An arginine on a loop, just beyond a strand that carries another arginine between two valines, is the signature of this site on Cas2, the CRISPR-associated endoribonuclease of Desulfovibrio. The binder is an antibody Fv, with residues numbered sequentially along each chain. All structures and effects described here come from computational prediction, and none has been measured.

Target sequence: MDGHYLVLYDIADNRRLARAASIVLDYGVRVQRSVYEVYLTQHTLQVLQCRLAAVIDPEEDGVKIFPLCESCAGRRRACGATLPQASEPLPWTVI

Starting design: VH: EVQLVESGGGVVQPGRSLRLSCAASEFTFSDYTMHWVRQAPGKGLEWVALIVHPGNIKYYADSVKGRFTISRDNSKNTLYLQMNSLRAEDTAVYYCARAFFDTESGSFGLDVWGQGTTVTVSS VL: EIVMTQSPAFMSATPGDKVNISCKASQDIETDLNWYQQKPGEAAIFIIQEVSTVRPGISPRFSGSGYGTDFTLTINNIESEDAAYYFCLQTEELPWTFGGGTKVEIK

The predicted pose of the binder on its target:
């Protein structure tokens, strides 16, 4: 649960995009456009999800958070090429 | 004023090690991702590494991966670069730099740079 | 890795001239391009943010333009204090990469 994650988002509005980026940067770094590597504990994962839910539009925007294995976190290229969790439930909720 | 001061540069033989330090002042160091950038004599700049503010995410240029380790001590407001297995091509002025993010535009950069410390690797 | 190609490598200008420095990316970086100024023995200074935004405290004589792969730094009414090394930086993706730099001298 604690460890590295990839945060990927597709946000339709430029203002919401900048706000989401500002939030995610509290936990990590942008690797490329709309793709971030973050480090989260169980607690900060919940906080991140709540903060993102407060700024996105659930009808227009999408956010996906994927855990990285320890070896994948050590090989950045492998993380980009090996994201096979397409069918899993979304890691975040809107409350 | 925001300040970054590098130290630890010197002349060493190939295969040896050096540790660079970057002392930060006049800003909350623990809130910022930090970078190392280098410039070989008569050459352009090369990005070397970054470390995120809690210290648990690091990225390296391929030219230094496996030989260099970036680290930070937030209690001392200090960024480090451990350089092992040094080669002649590592000869450069090494700069530390502070990550910048513009919350209005969403753009990134390096807004504060140190004066640099010189590393010379020669026999 | 994105290669940034900067030209010219060197130029000499007369006070009052308009100077253009080119930076080209090997792939589309949209607007993720910054410009920096560095004088000998000094720390680099962030002068142009995201192609065209002049940083606080930087002379309005500096301007920037471009999109995608082709970018230009322009120095209008160049002054002797502008003699420096200028370089671009792409921030589109890691590893961040710099242009080769342009040394500007003033006669």
């Amino acid at each position: 649960m604690d460890g590295h994650y990839l945060v990927l988002y597709d946000i339709a509005d430029n203002r919401r995009l900048a706000r989401a980026a500002s939030i995610v940067l509290d936990y990590g770094v942008r690797v490329q456009r709309s793709v971030y590597e973050v480090y989260l504990t169980q607690h900060t994962l919940q906080v991140l999800q709540c903060r993102l839910a407060a700024v996105i539009d659930p009808e227009e925007d999408g956010v996906k958070i994927f855990p990285l294995c320890e070896s994948c976190a050590g090989r950045r290229r492998a993380c980009g090429a090996t994201l096979p969790q397409a069918s899993e439930p979304l890691p975040w909720t809107v409350i | 004023e925001v300040q970054l001061v590098e130290s630890g540069g010197g002349v060493v033989q190939p295969g040896r090690s050096l540790r660079l330090s970057c002392a930060a002042s006049e800003f909350t160091f623990s809130d910022y991702t930090m970078h190392w950038v280098r410039q070989a004599p008569g050459k352009g700049l090369e990005w070397v590494a970054l470390i995120v503010h809690p210290g648990n995410i690091k990225y390296y240029a391929d030219s230094v991966k496996g030989r260099f380790t970036i680290s930070r001590d937030n209690s001392k407001n200090t960024l480090y670069l451990q350089m092992n297995s040094l080669r002649a091509e590592d000869t450069a002025v090494y700069y530390c730099a502070r990550a910048f993010f513009d919350t209005e535009s969403g753009s990134f950069g390096l807004d504060v740079w140190g004066q640099g410390t010189t590393v010379t690797v020669s026999s | 890795e994105i290669v940034m190609t900067q030209s010219p490598a060197f130029m000499s200008a007369t006070p009052g001239d308009k100077v253009n420095i080119s930076c080209k990316a090997s792939q589309d970086i949209e607007t993720d391009l910054n410009w920096y100024q560095q004088k000998p023995g000094e720390a680099a200074i962030f002068i142009i943010q995201e192609v065209s935004t002049v940083r606080p405290g930087i002379s309005p004589r500096f301007s920037g333009s471009g999109y995608g792969t082709d970018f230009t730094l322009t120095i209008n009414n160049i002054e002797s204090e502008d003699a420096a090394y200028y370089f671009c930086l792409q921030t589109e993706e890691l590893p961040w990469t710099f242009g080769g730099g342009t040394k500007v001298e003033i006669k």

At the start, acidic light-chain residues face the target's R33, on the loop, and R30, on the strand. The heavy chain covers the strands around target V29 and Y39 with CDR-H2, and the helix bearing L25 with CDR-H3.

The first variant carries heavy-chain K58→R, at a CDR-H2 position with no steady target contact. The mutation is predicted to be neutral, and the parent sequence stays. Arginine finds no lasting partner either, which probably explains why the exchange matters so little.

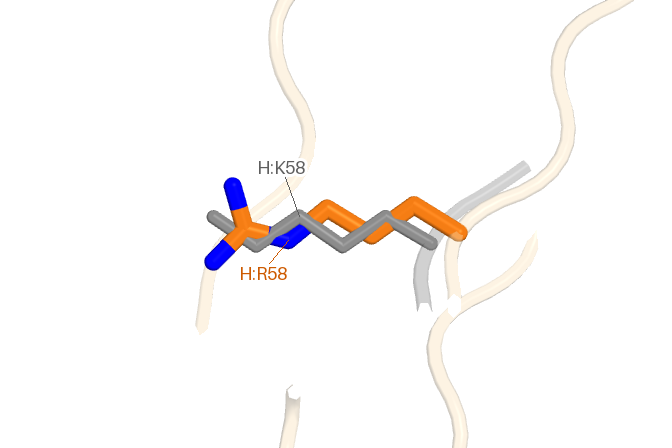
Heavy-chain K58→R, with the old side chain gray and the new one orange; target residues, blue in close-ups, are too distant to appear here. The close-ups each come from a single predicted structure, whose polar contacts are dashed; the discussion ignores those that don't recur across predictions.

Heavy-chain L50→F enlarges a CDR-H2 side chain that rests against target V29. Predicted binding is far weaker, so leucine is kept. The variant cannot be placed confidently on the target; one plausible reading is that a rigid ring does not fit the space beside the valine.

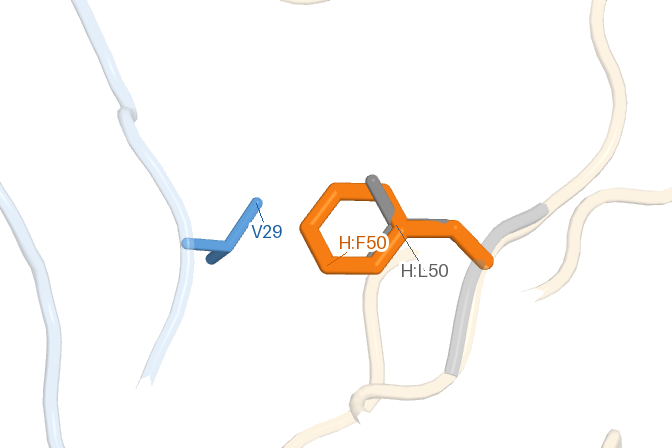
Heavy-chain L50→F beside target V29, with the variant laid onto the parent's pose.

Heavy-chain I57 lies across the target strand at E37, V38 and Y39. With I57→T, the modelled interface deteriorates sharply, and the mutation is dropped. No reliable binding geometry emerges. Threonine keeps the branched shape but is shorter and polar, suggesting that this strand needs a fuller nonpolar cover.

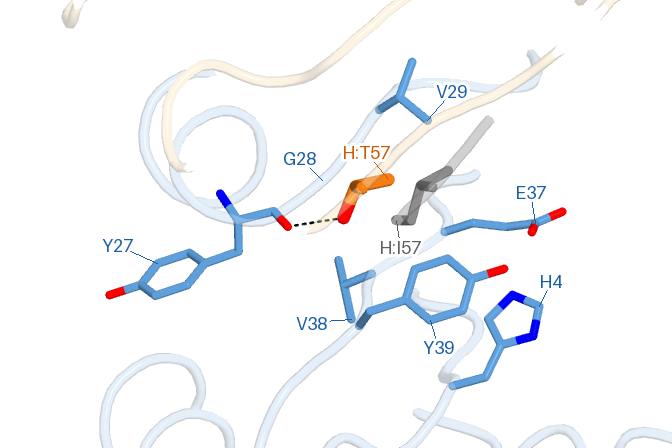
Heavy-chain I57→T with target residues including V29, E37, V38 and Y39.

Heavy-chain Y59→V replaces a tyrosine that touches target V29 and V31 and hydrogen-bonds to E37. The change is predicted to be strongly deleterious, and tyrosine stays. The variant's placement is uncertain, but valine presumably falls short of the target's valines, and its side chain has no donor to offer the glutamate.

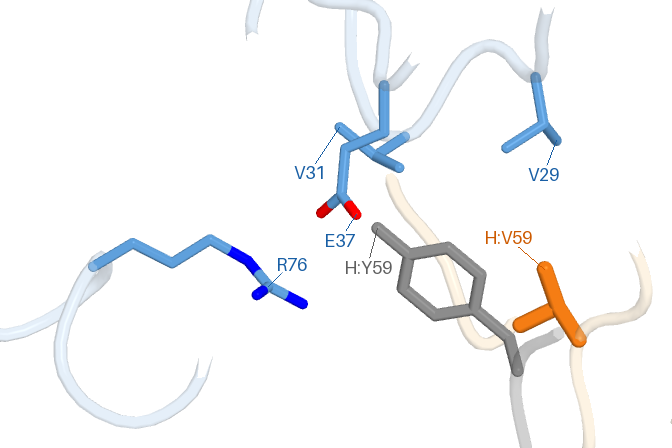
Heavy-chain Y59→V with target V29, V31, E37 and R76.

In CDR-L3, light-chain L94→R alters a residue that leans on target V31 and pairs with it through a backbone hydrogen bond. Predicted affinity is much lower, leaving the parent sequence in place. No trustworthy complex results, possibly because a long, charged side chain is costly to bury against valine.

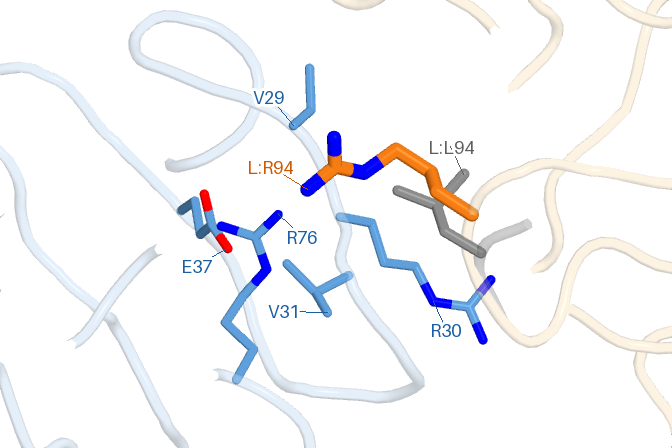
Light-chain L94→R with target V29, R30, V31, E37 and R76.

Heavy-chain H53→K changes a CDR-H2 histidine that hydrogen-bonds to the backbone of target D26. Predicted binding is stronger, and this variant becomes the parent sequence. Lysine lies along target L25 and D26 and forms a salt bridge with the aspartate. The gain likely reflects both parts of the side chain: a flexible hydrocarbon stem and a tip that is more dependably charged than histidine.

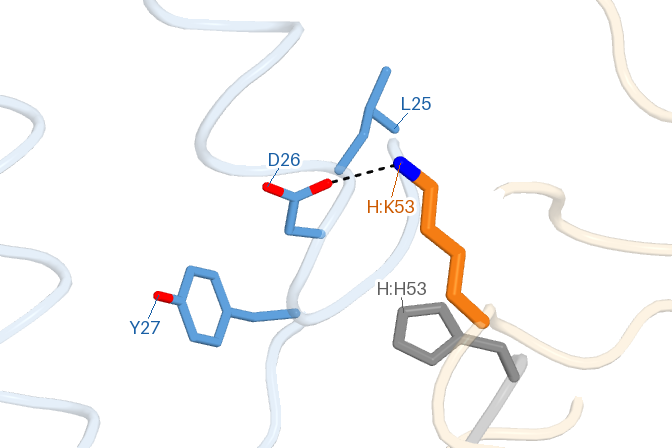
Heavy-chain H53→K with target L25, D26 and Y27.

The next variant combines heavy-chain K53→N, at that salt bridge, with heavy-chain F101→H, where a CDR-H3 ring covers target A18, A21, S22 and L25. The pair is predicted to be very harmful and is discarded. Its binding geometry is unresolved. Losing the charge or putting a polar ring on a largely nonpolar helix face could each be responsible.

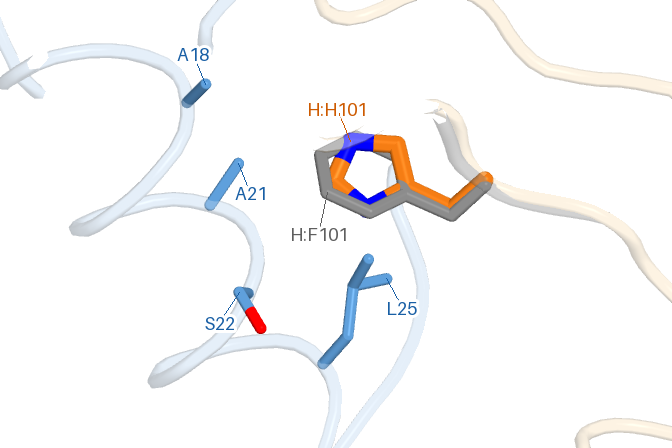
Heavy-chain F101→H with target A18, A21, S22 and L25, the variant laid onto the parent's pose.

Light-chain E92→D shortens a CDR-L3 acid that forms a salt bridge with target R33. The modelled interface improves, and the mutation is carried forward. Aspartate retains the bridge, while its backbone now hydrogen-bonds to the backbone of R33. The shorter side chain may let the main chains approach without giving up the charge pairing.

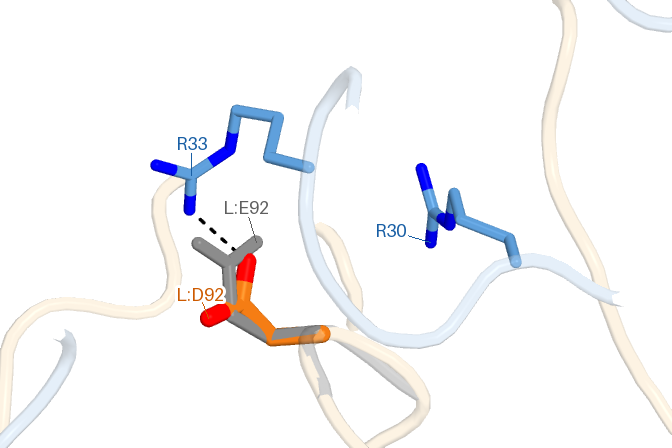
Light-chain E92→D with target R30 and R33, the earlier binder laid onto the new pose.

Heavy-chain Y59→D comes together with light-chain E30→D. In the parent sequence, the tyrosine meets target V29 and V31 and hydrogen-bonds to E37 and R76, while the glutamate rests on target R33 in a salt bridge. Predicted affinity is far lower, and neither mutation is adopted. There is no dependable structure to inspect. Loss of the aromatic ring would fit the earlier valine result, although this pair does not isolate it.

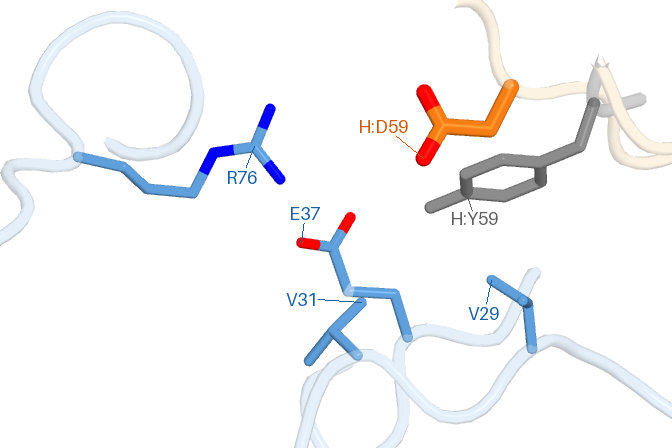
Heavy-chain Y59→D with target V29, V31, E37 and R76.

Light-chain D32→L and L94→F respectively replace an aspartate that bridges to target R30 and R33 and the leucine beside target V31. Together they are predicted to be severely deleterious, so the parent sequence stands. The Fv has no well-defined position on the target. Removing a countercharge from the arginines and crowding the valine are both reasonable explanations.

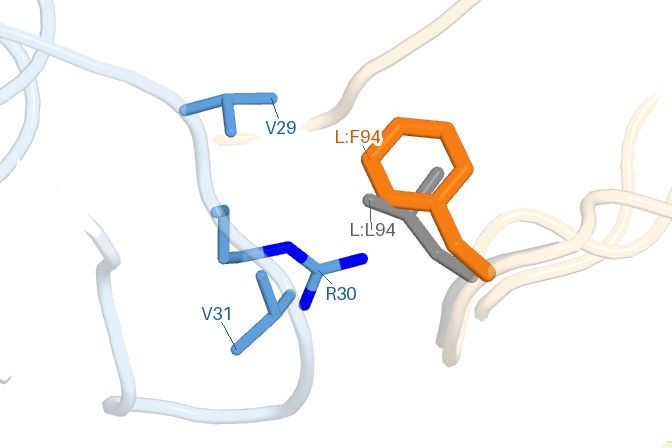
Light-chain L94→F with target V29, R30 and V31.

Heavy-chain N56→T, at a residue touching target Y39, is paired with light-chain E30→D, again at the glutamate bridging to target R33. This combination is predicted to be beneficial, and both mutations enter the parent sequence. Threonine stays against Y39, and the aspartate still touches R33 but without a salt bridge. Light-chain D32 also loses its bridge to R33, whereas the light-chain D28 backbone gains a hydrogen bond to that arginine and light-chain D92 settles against it. A better fit around R33 may outweigh the lost bridges, though neither mutation can be credited alone. The result also points to heavy-chain Y59→D as the likelier liability in the earlier pairing.

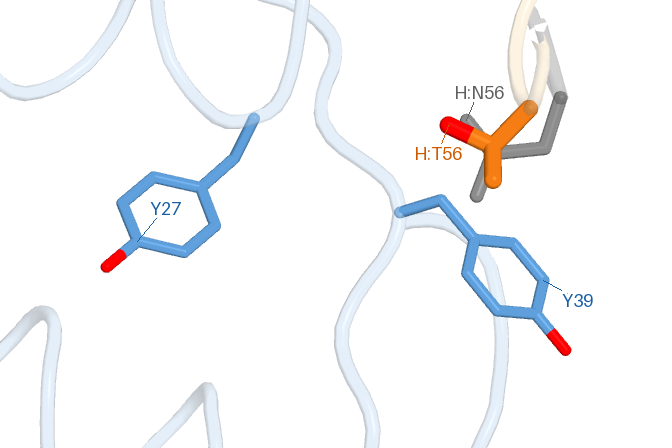
Heavy-chain N56→T with target Y27 and Y39.

Heavy-chain F101→L puts an aliphatic side chain in place of the ring spanning target A18, A21, S22 and L25. Predicted binding is weaker, and phenylalanine is retained. Leucine reaches all of these but A18. Elsewhere, heavy-chain E104 gains a salt bridge to target R15, while target R33 regains its bridge with light-chain D32 and loses its newly acquired contacts with light-chain D28 and D92. A broad ring probably covers the helix better, although these other shifts complicate the inference.

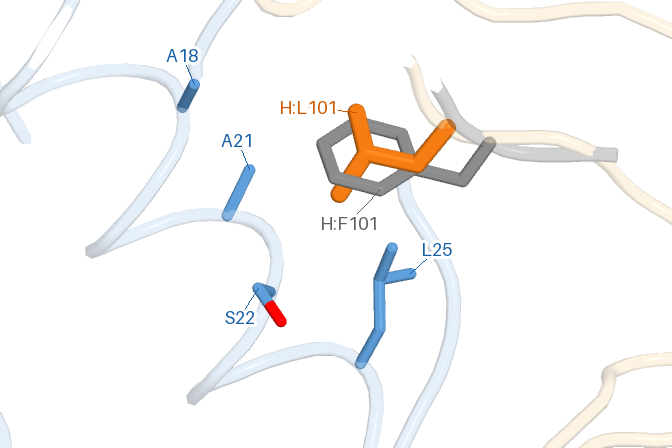
Heavy-chain F101→L with target A18, A21, S22 and L25.

Heavy-chain V52→L, K53→R and T56→I enlarge residues that meet the target at G28 and V29, at L25 and D26, and at Y39, respectively. The modelled interface deteriorates greatly, and the set is rejected. Leucine and isoleucine keep their predecessors' partners. Arginine retains the D26 salt bridge and bonds to its backbone, but no longer lies along L25 and D26. Heavy-chain I57 loses touch with target E37, and heavy-chain F101 with target A18. Added bulk may displace the loop, but these modest changes do not readily explain so large an effect.

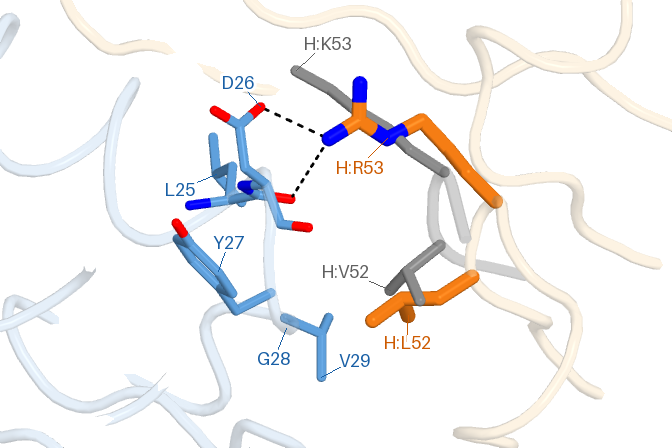
Heavy-chain V52→L and K53→R with target L25, D26, Y27, G28 and V29.

Another variant joins heavy-chain V52→N and A99→E with light-chain T91→D. The valine sits against target G28 and V29, the alanine has no steady contact, and the threonine's backbone hydrogen-bonds to target R30. Predicted affinity is higher, and all three are carried forward. Light-chain D91 keeps the backbone bond and adds a salt bridge to R30. On the heavy chain, N52 only grazes the target, E99 has no lasting partner, and I57 gains contact with target V29, while K53 and F101 lose their close packing with target D26 and A18, respectively. The new charge pair is an attractive explanation, but its contribution is not isolated.

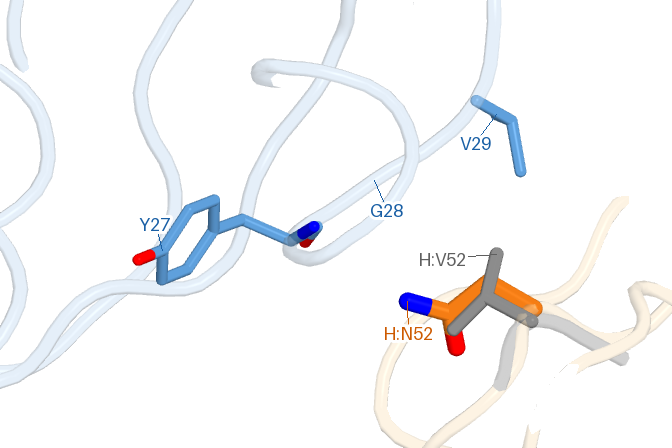
Heavy-chain V52→N with target Y27, G28 and V29.

Heavy-chain Y59→W exchanges the ring that contacts target V29 and V31 and hydrogen-bonds to E37. Predicted binding is about the same, so the parent sequence keeps tyrosine. Tryptophan gives up V29 but preserves the V31 contact and the bond to E37. Unlike valine or aspartate, it offers both an aromatic face and a hydrogen-bond donor, which appears to be what this position requires.

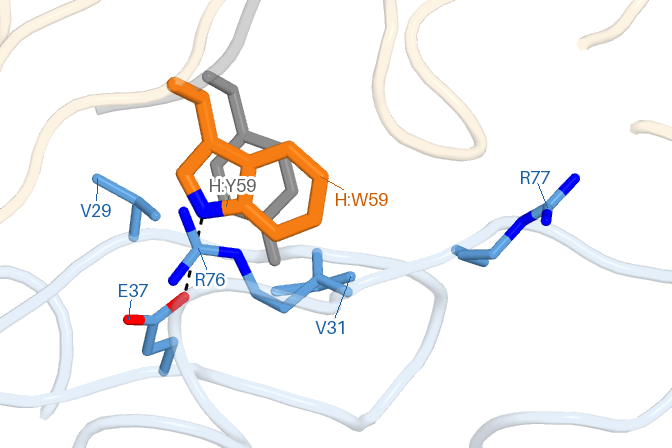
Heavy-chain Y59→W with target V29, V31, E37, R76 and R77.

Heavy-chain T56→W and E104→W replace a threonine against target Y39 and a CDR-H3 glutamate that just brushes target A18. The pair is predicted to be harmless but brings no advantage, and it is not kept. W56 still meets Y39, while W104 rests on target R15 and hydrogen-bonds to it through its backbone. These positions may be open enough to accept bulk without profiting from it.

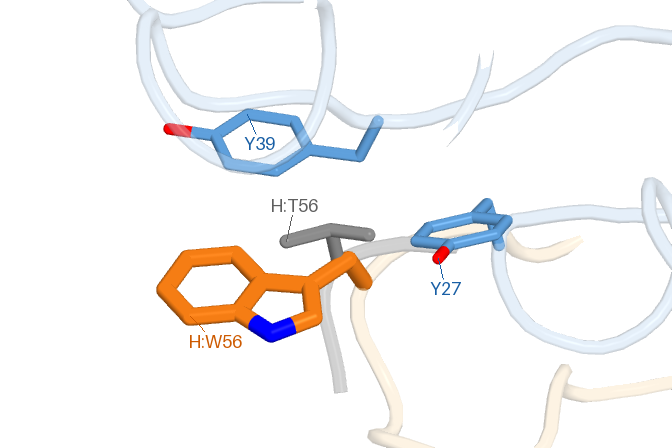
Heavy-chain T56→W with target Y27 and Y39.

Light-chain I29→V trims a CDR-L1 residue in marginal contact with target R33. Predicted affinity is essentially unchanged, and isoleucine remains. Valine makes no steady target contact, although light-chain D28 and D30 gain salt bridges to R33. Further charge pairs may add little around an arginine already so well attended.

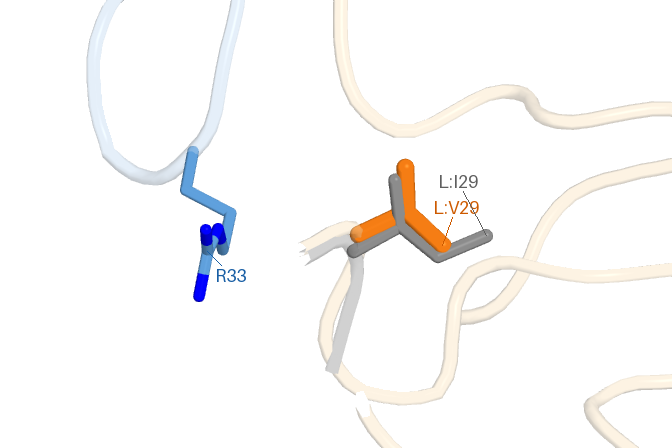
Light-chain I29→V with target R33.

The best design overall carries heavy-chain V52→N, H53→K, N56→T and A99→E, with light-chain E30→D, T91→D and E92→D. Its interface is modelled with confidence, and its predicted binding is far stronger than that of the starting design.

Final design: VH: EVQLVESGGGVVQPGRSLRLSCAASEFTFSDYTMHWVRQAPGKGLEWVALINKPGTIKYYADSVKGRFTISRDNSKNTLYLQMNSLRAEDTAVYYCAREFFDTESGSFGLDVWGQGTTVTVSS VL: EIVMTQSPAFMSATPGDKVNISCKASQDIDTDLNWYQQKPGEAAIFIIQEVSTVRPGISPRFSGSGYGTDFTLTINNIESEDAAYYFCLQDDELPWTFGGGTKVEIK

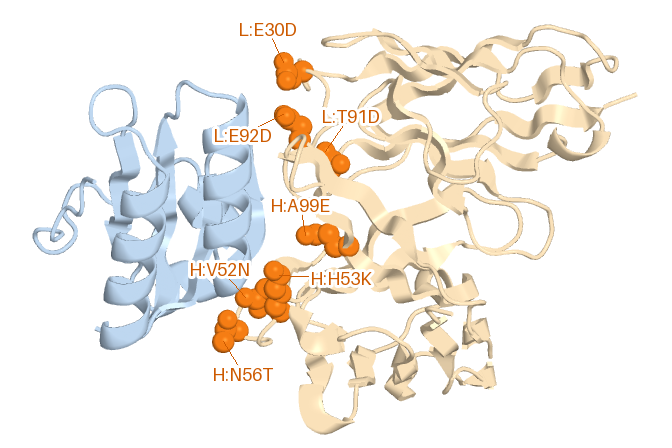
The final complex, with the target pale blue, the binder pale orange and side chains that differ from the start as orange spheres.

The predictions favor an acidic light-chain surface around target R30 and R33, with aspartates at light-chain positions 30, 32, 91 and 92. The clearest evidence is for D92, which combines a salt bridge with backbone pairing. On the target helix, they favor lysine at heavy-chain 53 opposite D26 and phenylalanine at heavy-chain 101 over A21, S22 and L25. Along the strands, they favor leucines at heavy-chain 50 and light-chain 94, isoleucine at heavy-chain 57, and an aromatic hydrogen-bond donor at heavy-chain 59 for target V31 and E37. Heavy-chain 56, 58 and 104 appear more permissive.

The changes to avoid are small side chains at heavy-chain 57 or 59, a ring at heavy-chain 50, arginine at light-chain 94, loss of the phenyl ring at heavy-chain 101, and simultaneous enlargement of heavy-chain 52, 53 and 56. In these models, a close fit on the nonpolar patches and well-placed charges seem to matter more than simply adding salt bridges.